Designing a minibinder against a Geotalea hemerythrin family protein

The target was a hemerythrin family protein from Geotalea. The site lay on the outer faces of its helices, where charged, polar and hydrophobic side chains are exposed, and the binder was a 64-residue minibinder with two helices. Nothing was assayed, so all structures and effects on binding are model predictions.

Target sequence: MQLVKWDNTLTLGVEPFDDHHKHLVCLLNETYDLFIAGEKPSSLEEVIDELIDYATYHFSSEELWMVKLNYPKQEEHKKQHEEFSSRVVNFQRDLIQKGSTSTLEVLSFLQRWLVEHIKHSDGEYSRFIHNG

Starting binder: MERKLERLKRLMKMLEKMQKLLREYSSSSGGSSSDRSIIPYIMKIIAILVQRITKLKRKIAKAQ

Predicted starting complex, target first:
Amino acid sequence: MQLVKWDNTLTLGVEPFDDHHKHLVCLLNETYDLFIAGEKPSSLEEVIDELIDYATYHFSSEELWMVKLNYPKQEEHKKQHEEFSSRVVNFQRDLIQKGSTSTLEVLSFLQRWLVEHIKHSDGEYSRFIHNG
Amino acid sequence: MERKLERLKRLMKMLEKMQKLLREYSSSSGGSSSDRSIIPYIMKIIAILVQRITKLKRKIAKAQ
Repeated sequence: MQLVKWDNTLTLGVEPFDDHHKHLVCLLNETYDLFIAGEKPSSLEEVIDELIDYATYHFSSEELWMVKLNYPKQEEHKKQHEEFSSRVVNFQRDLIQKGSTSTLEVLSFLQRWLVEHIKHSDGEYSRFIHNG
Repeated sequence: MERKLERLKRLMKMLEKMQKLLREYSSSSGGSSSDRSIIPYIMKIIAILVQRITKLKRKIAKAQ
């Protein structure tokens, strides 16, 4: 079962970011699958740790490119990245301490946020690069 | 345990990519000011990856 189906509408045509986005979707889907399967909290925590690692790397890489390209909205994008990272960290903490009453709601939010971020970044990056 | 080792392998590959990028930008003889301005960003990513790798290695050692 998958929370997010990867398809070509999520492909930006920008390496390495397309690979990063595929892996982030994979990790989010895996977290969902483990939760639905009733796996123990330590298994979910491990996948969520990996999601945090990869998101941090991916977002830092995007921010690096924004600096290189002198992208006008780089601070705005950095704030969006910080919000996502904070949400995932809070989710991991809440899963361990409070149980999983709203886990599907949080995963759905993270899925929607990730998909919107990918599509929004593509439109803005593409427009900025080509309209210079 | 196997998942932790896969995660470590992935983090090491990310670190290797960033170290390669740092060498490319550091060895650019044309050295534009924009190229040099991104070196601190690359170094920040490297520092984050090293911190995460160190933390994960400690978890792996503790689980053994």

Round 1 made R3Q+L21A in the first helix of the starting binder, which served as the initial working design. Arg3 had formed salt bridges with target Glu30 and Glu50, while Leu21 only grazed target Leu64. The variant was predicted to be a worse binder than the working design and was dropped. It could not be placed reliably on the target, but neutral glutamine plausibly gave up useful attraction to the two glutamates.

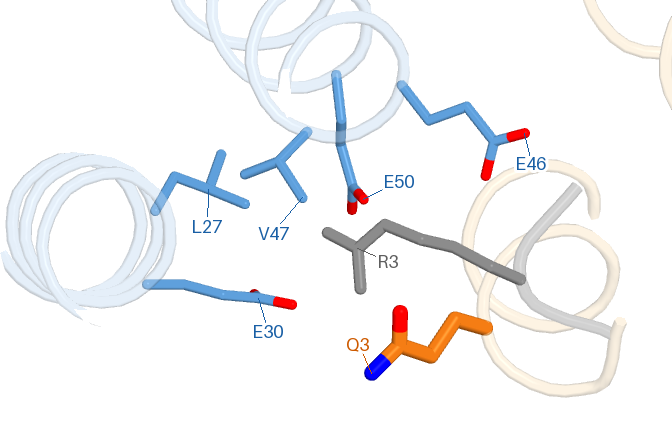
R3Q near target Glu30, Glu46 and Glu50, with the old side chain gray, the new one orange and target residues blue. Here and below, any dashes link polar atoms that lie close in one sampled model; the text follows the consensus of the predictions, so the two can differ.

Round 2 tried R10L+M14I in the same helix. Arg10 had hydrogen-bonded to target His23 and paired with Glu50, and Met14 lay against target Tyr54 and Tyr57. Relative to the working design, the pair made a poorer predicted binder and was discarded. No dependable pose emerged, so the lost charge and the stiffer, branched isoleucine were both possible causes.

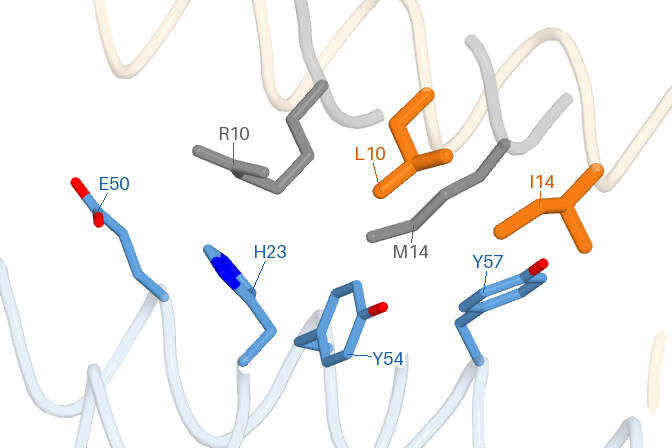
R10L+M14I beside target His23, Glu50, Tyr54 and Tyr57.

Round 3, L11V+L49A, shortened a leucine on each helix. Leu11 had rested on target Asp53, and Leu49 on target Tyr57. The binder carrying both underperformed the working design in modelled binding and was set aside. Its placement was uncertain, though smaller side chains may have left the interface underpacked.

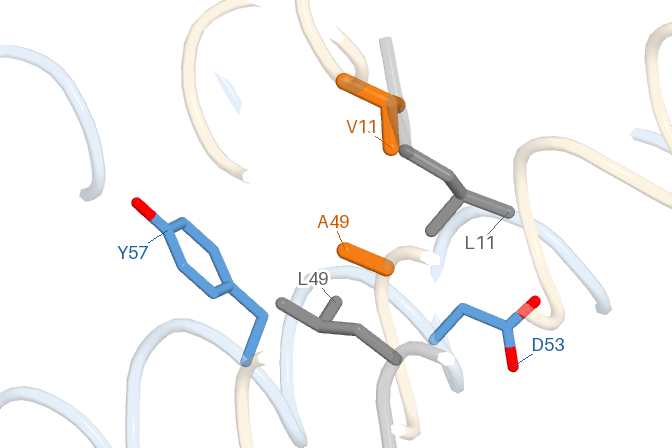
L11V+L49A with target Asp53 and Tyr57.

Round 4 introduced R3W+Y41M. Arg3 had bridged target Glu30 and Glu50, and Tyr41, on the second helix, leaned on target Leu64 and Val67. With these mutations, predicted binding was weakened, and neither was kept. The model found no trustworthy pose. Losing the charge of Arg3 was again a possible cause, although neither replacement was tested alone.

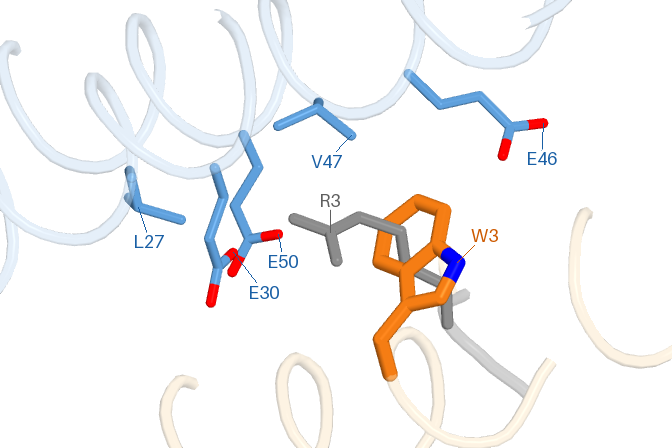
R3W among target Leu27, Glu30, Glu46 and Glu50.

Round 5 placed Y41R+I45R on the second helix. Tyr41 had touched target Leu64 and Val67, and Ile45 target Tyr57, Ser60 and Leu64. Predicted binding went up, and the variant became the working design. In a shifted pose, Arg41 formed salt bridges with target Glu63 and Glu82 and hydrogen-bonded to the target's Lys78 backbone. Arg45 paired with target Glu63 and hydrogen-bonded to Ser60. Reaching these previously unused carboxylates probably outweighed the loss of the bridge from binder Arg3 to target Glu50.

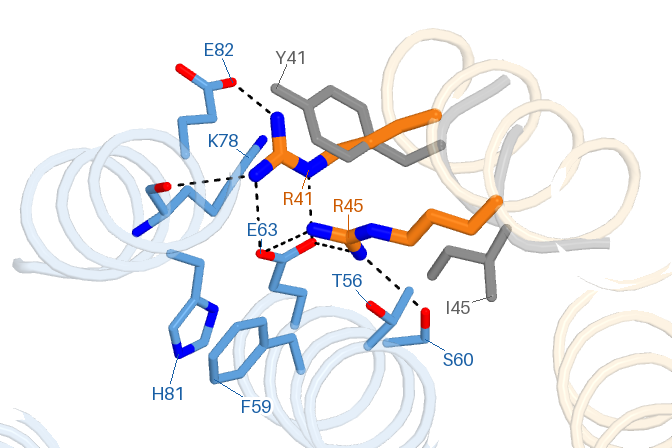
Y41R+I45R with target Ser60, Glu63, Lys78 and Glu82.

Round 6 tested M14Q+R41S. Met14 had covered target Asp53, Tyr54 and Tyr57, and Arg41 held target Glu63 and Glu82. The variant was computed to be a far worse binder than the working design and was rejected. There was no reliable structure to inspect. Serine presumably lacked the reach and charge to hold those glutamates, and the polar glutamine may have added to the cost.

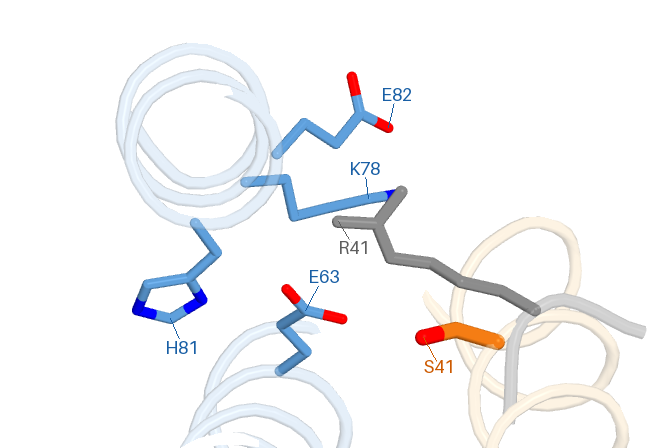
R41S near target Glu63, Lys78, His81 and Glu82.

Round 7 made K4Y+R52N, one mutation on each helix. Lys4 had paired with target Glu46, and Arg52 with target Asp49 and Asp53. The result was an equivalent binder in the prediction, and the working design stayed as it was. Tyr4 lay against target Glu46, Asn52 hydrogen-bonded to target Asp53, and binder Asp35 reached target Val67. These contacts may have made up for the missing salt bridges.

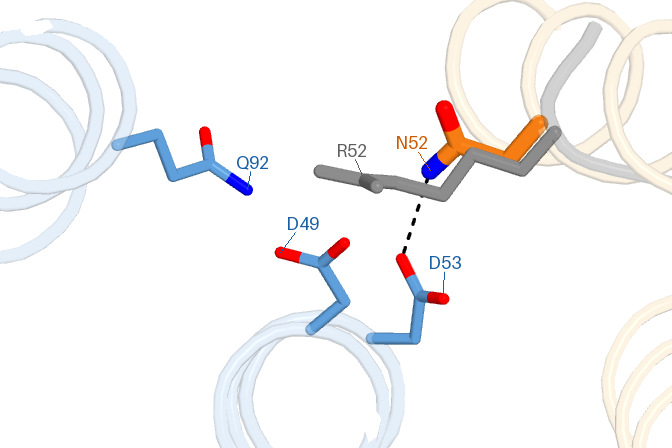
R52N beside target Asp49, Asp53 and Gln92.

Round 8 combined K17Y+R41N. Lys17, on the first helix, had lain along target Tyr57, while Arg41 bridged target Glu63 and Glu82. This binder fell short of the working design in predicted binding and was dropped. The pose moved, and Tyr17 still met target Tyr57, but Asn41 only brushed target Thr56. Binder Lys4 and Arg7 also lost salt bridges. As with serine, a short neutral residue at position 41 seemed a poor substitute for arginine.

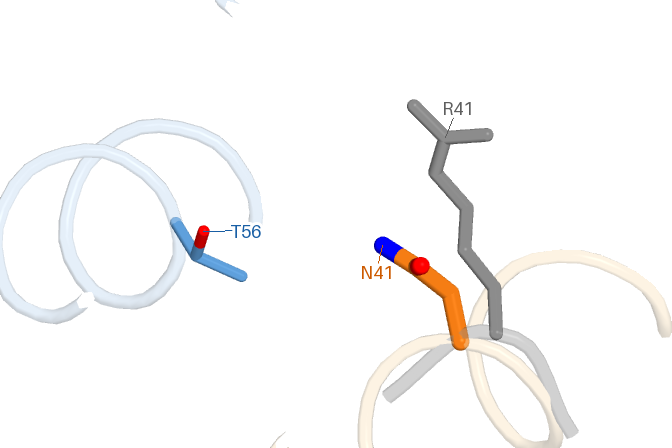
R41N with target Thr56.

Round 9 tried K17Y+R52Y, replacing the lysine against target Tyr57 and the arginine paired with target Asp49 and Asp53. When both were introduced, modelled binding was greatly weakened, and they were discarded. No pose could be trusted. Because asparagine had been tolerated at position 52, the bulk of tyrosine was a likelier problem than lost charge alone, though Tyr17 may also have contributed.

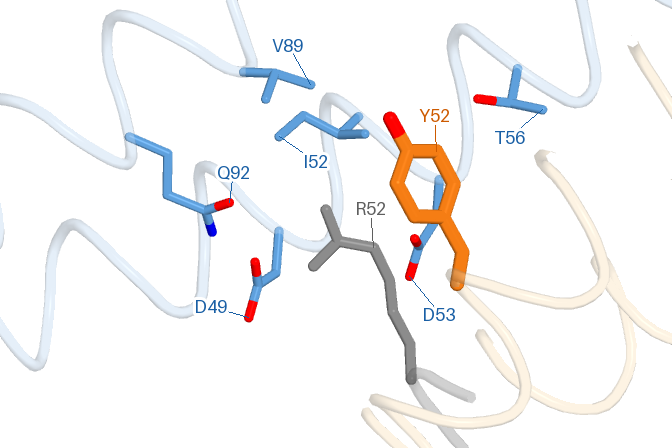
R52Y among target Asp49, Ile52, Asp53 and Thr56.

Round 10 added an aromatic ring to each helix with L21F+I42Y. Leu21 had contacted target Tyr57, Ser60, Ser61 and Leu64, and Ile42 target Ser60 and Leu64. Predicted binding went down, so the working design stood. Phe21 met target Trp65 instead, while Tyr42 kept the isoleucine's partners. Binder Arg41 lost its packing with target Glu63 and its hydrogen bond to target Lys78, suggesting that the larger rings disturbed the fit nearby.

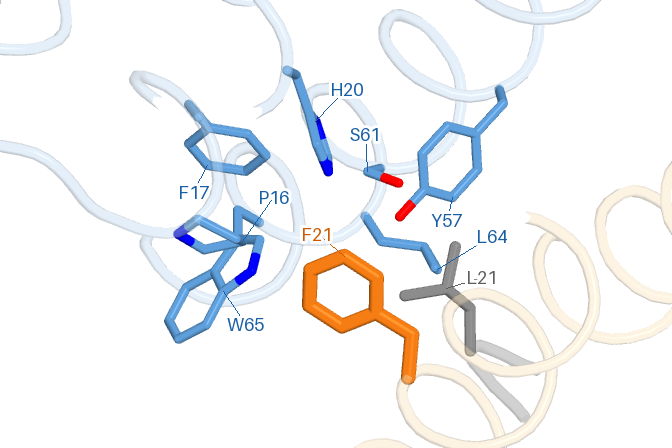
L21F near target Tyr57, Ser61, Leu64 and Trp65.

Round 11 introduced M18N+M43R. Met18, on the first helix, had rested on target Tyr57, and Met43, on the second, had no consistent target contact. The variant was predicted to be a better binder than the working design and replaced it. The pose shifted, with Asn18 hydrogen-bonding to target Ser60 and lying against Leu64. Target Glu50 now paired with binder Arg3 in place of Arg10. Arg43 found no lasting partner, but its charge may have helped at a distance from the acidic surface. The two contributions could not be separated.

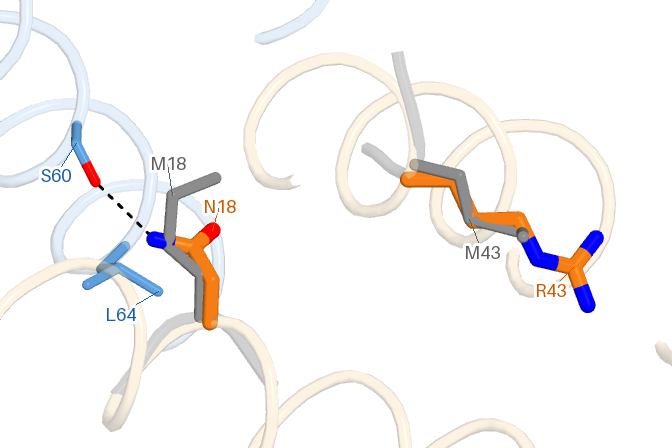
M18N+M43R with target Ser60 and Leu64.

Round 12 made R10N+K13E in the first helix. Arg10 had lain against target Tyr54 and Tyr57, whereas Lys13 made no regular contact. Relative to the working design, the pair gave a much poorer predicted binder and was rejected. In an altered pose, Asn10 hardly reached target Glu50, Glu13 had no stable partner, and binder Leu11 came away from target Asp53 and Thr56. Reversing a charge could have caused long-range repulsion from the target's carboxylates, even without direct contact.

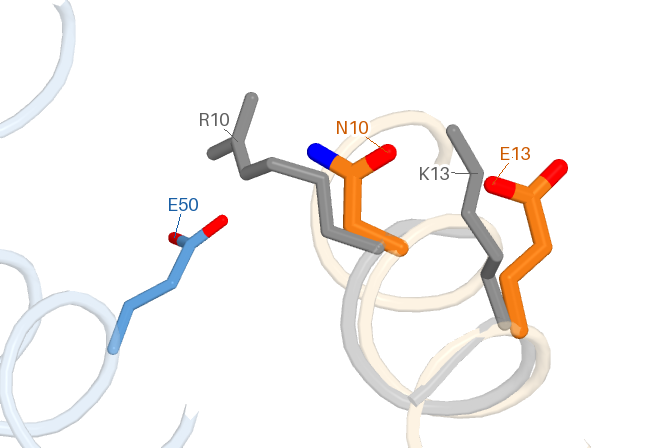
R10N+K13E with target Glu50.

Round 13 tested R45Y+K59L on the second helix. Arg45 had touched target Ser60 and paired with Glu63, and Lys59 bridged target Glu46 and Asp49. The binder carrying them underperformed the working design by a wide computed margin and was not kept. The pose changed, with Tyr45 against target Thr56, Tyr57 and Ser60 and hydrogen-bonded to the Tyr57 backbone, while Leu59 held no lasting contact. The new packing apparently could not replace salt bridges at two separate parts of the site.

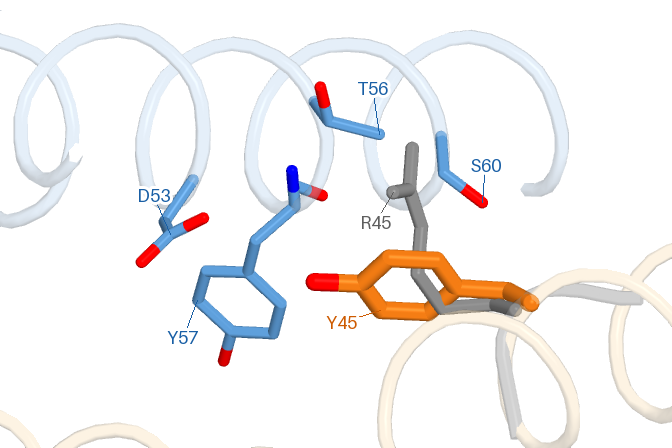
R45Y beside target Asp53, Thr56, Tyr57 and Ser60.

Round 14 put E6M+M14A into the first helix. Glu6 had no persistent target contact, and Met14 had sat against target Tyr57, Ser60 and Ser61. With these mutations, predicted binding improved, and both entered the working design. Met6 remained without a partner, and Ala14 only skimmed target Tyr57 and Ser60, so the contacts did not explain the gain. Removing a negative charge or relieving crowding might have helped.

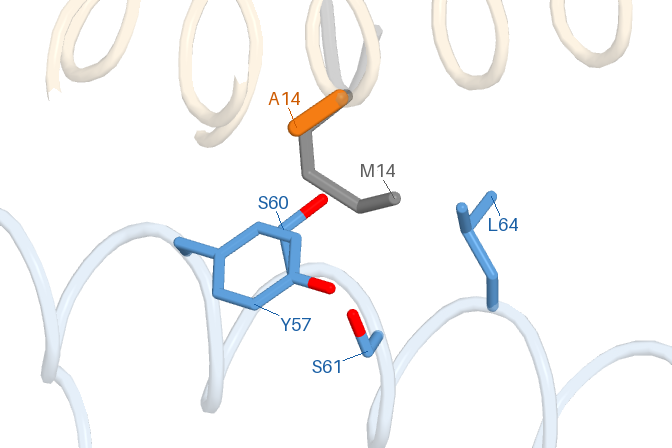
M14A near target Tyr57, Ser60, Ser61 and Leu64.

Round 15 tried L11V+R45Y. Leu11 had touched target Asp53 and Thr56, and Arg45 paired with target Glu63 while lying close to the target's positive Lys78. Computed binding went down, and the variant was dropped. Val11 kept only target Asp53. Tyr45 lay against target Thr56, Phe59 and Ser60 and hydrogen-bonded to Glu63, but binder Asn18 lost its hold on target Ser60 and Leu64. A neutral hydrogen bond was probably a poor trade for the salt bridge, although the shorter valine could have shared the blame.

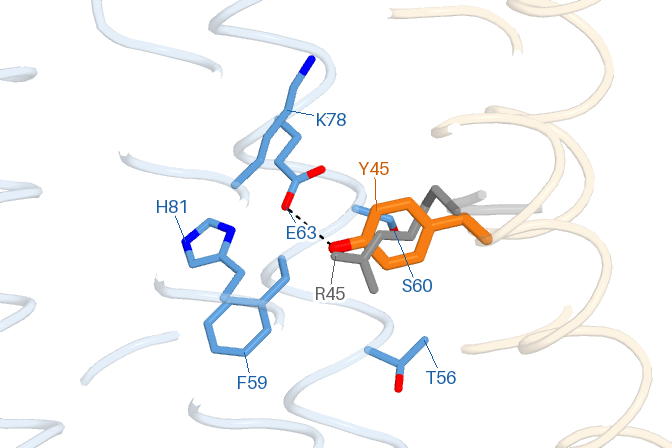
R45Y among target Thr56, Phe59, Ser60 and Glu63.

Round 16 changed the same positions with L11Y+R45W, removing the leucine on target Asp53 and Thr56 and the arginine on target Ser60 and Glu63. The variant was predicted to be a far worse binder than the working design and was discarded. It had no convincing pose. Two bulky rings may have crowded the interface, and tryptophan could not supply the salt bridge.

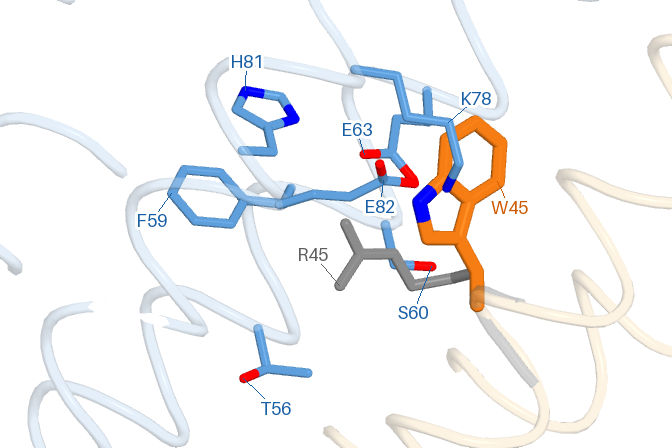
R45W with target Phe59, Ser60, Glu63 and Lys78.

Round 17 made R10N+L56V. Arg10 had rested on target Tyr54 and Tyr57, and Leu56, on the second helix, scarcely met target Asp53. The pair gave a predicted binder equivalent to the working design, which was retained. Asn10 still touched target Tyr57 and Val56 stayed marginal, while binder Arg7 and Lys55 gained packing with target Asp53 and Asp49, respectively. This tolerance of Asn10 pointed toward K13E as the main problem in round 12, although the working design had changed in between.

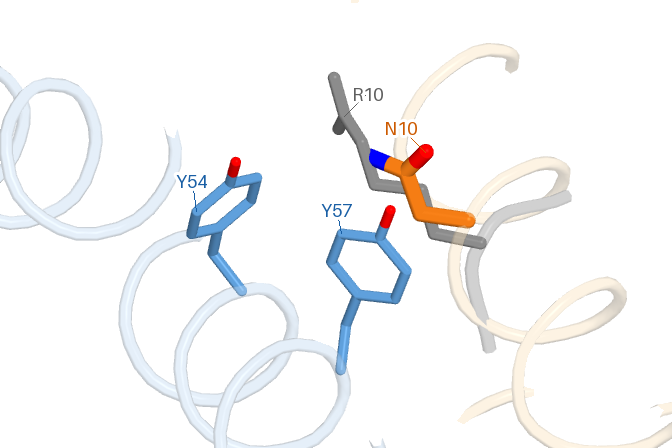
R10N beside target Tyr54 and Tyr57.

The best design was the one from round 14, carrying E6M+M14A+M18N+Y41R+M43R+I45R. It was predicted to bind far better than the starting binder, and its interface was modelled with confidence.

Final binder: MERKLMRLKRLMKALEKNQKLLREYSSSSGGSSSDRSIIPRIRKRIAILVQRITKLKRKIAKAQ

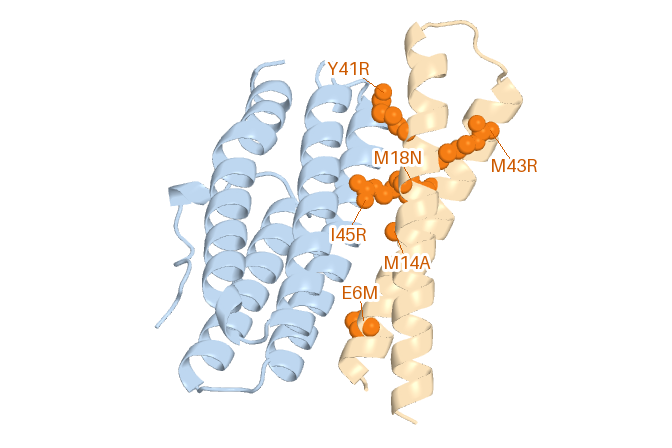
The whole final complex, with the target pale blue, the binder pale orange and the side chains that differ from the start as orange spheres.

Overall, the predictions favored long, positively charged side chains along the target's acidic surface. Binder Arg3, Lys4 and Arg7, together with Arg52, Lys55 and Lys59, covered target Glu30, Glu46, Asp49, Glu50 and Asp53, although Lys4 and Arg52 could be exchanged together for tyrosine and asparagine. Farther along, binder Arg45 paired with target Glu63, binder Lys44 with target Glu82, and binder Arg41 ended up against target Gln74 and Lys78. Every variant that gave up Arg41 or Arg45 had weaker predicted binding, always with a second mutation present.

Elsewhere on the contact face, the predictions favored mostly modest side chains: Leu11 on target Asp53 and Thr56, Leu49 on target Thr56, a small residue at position 14, Asn18 hydrogen-bonded to target Ser60, and Leu21 on target Leu64 and Val67. They disfavored variants that brought aromatic rings to binder positions 3, 11, 17, 21, 42, 45 or 52, shortened Leu11 or Leu49, or added negative charge at position 13. Because all mutations came in pairs, these preferences for individual positions remain inferences.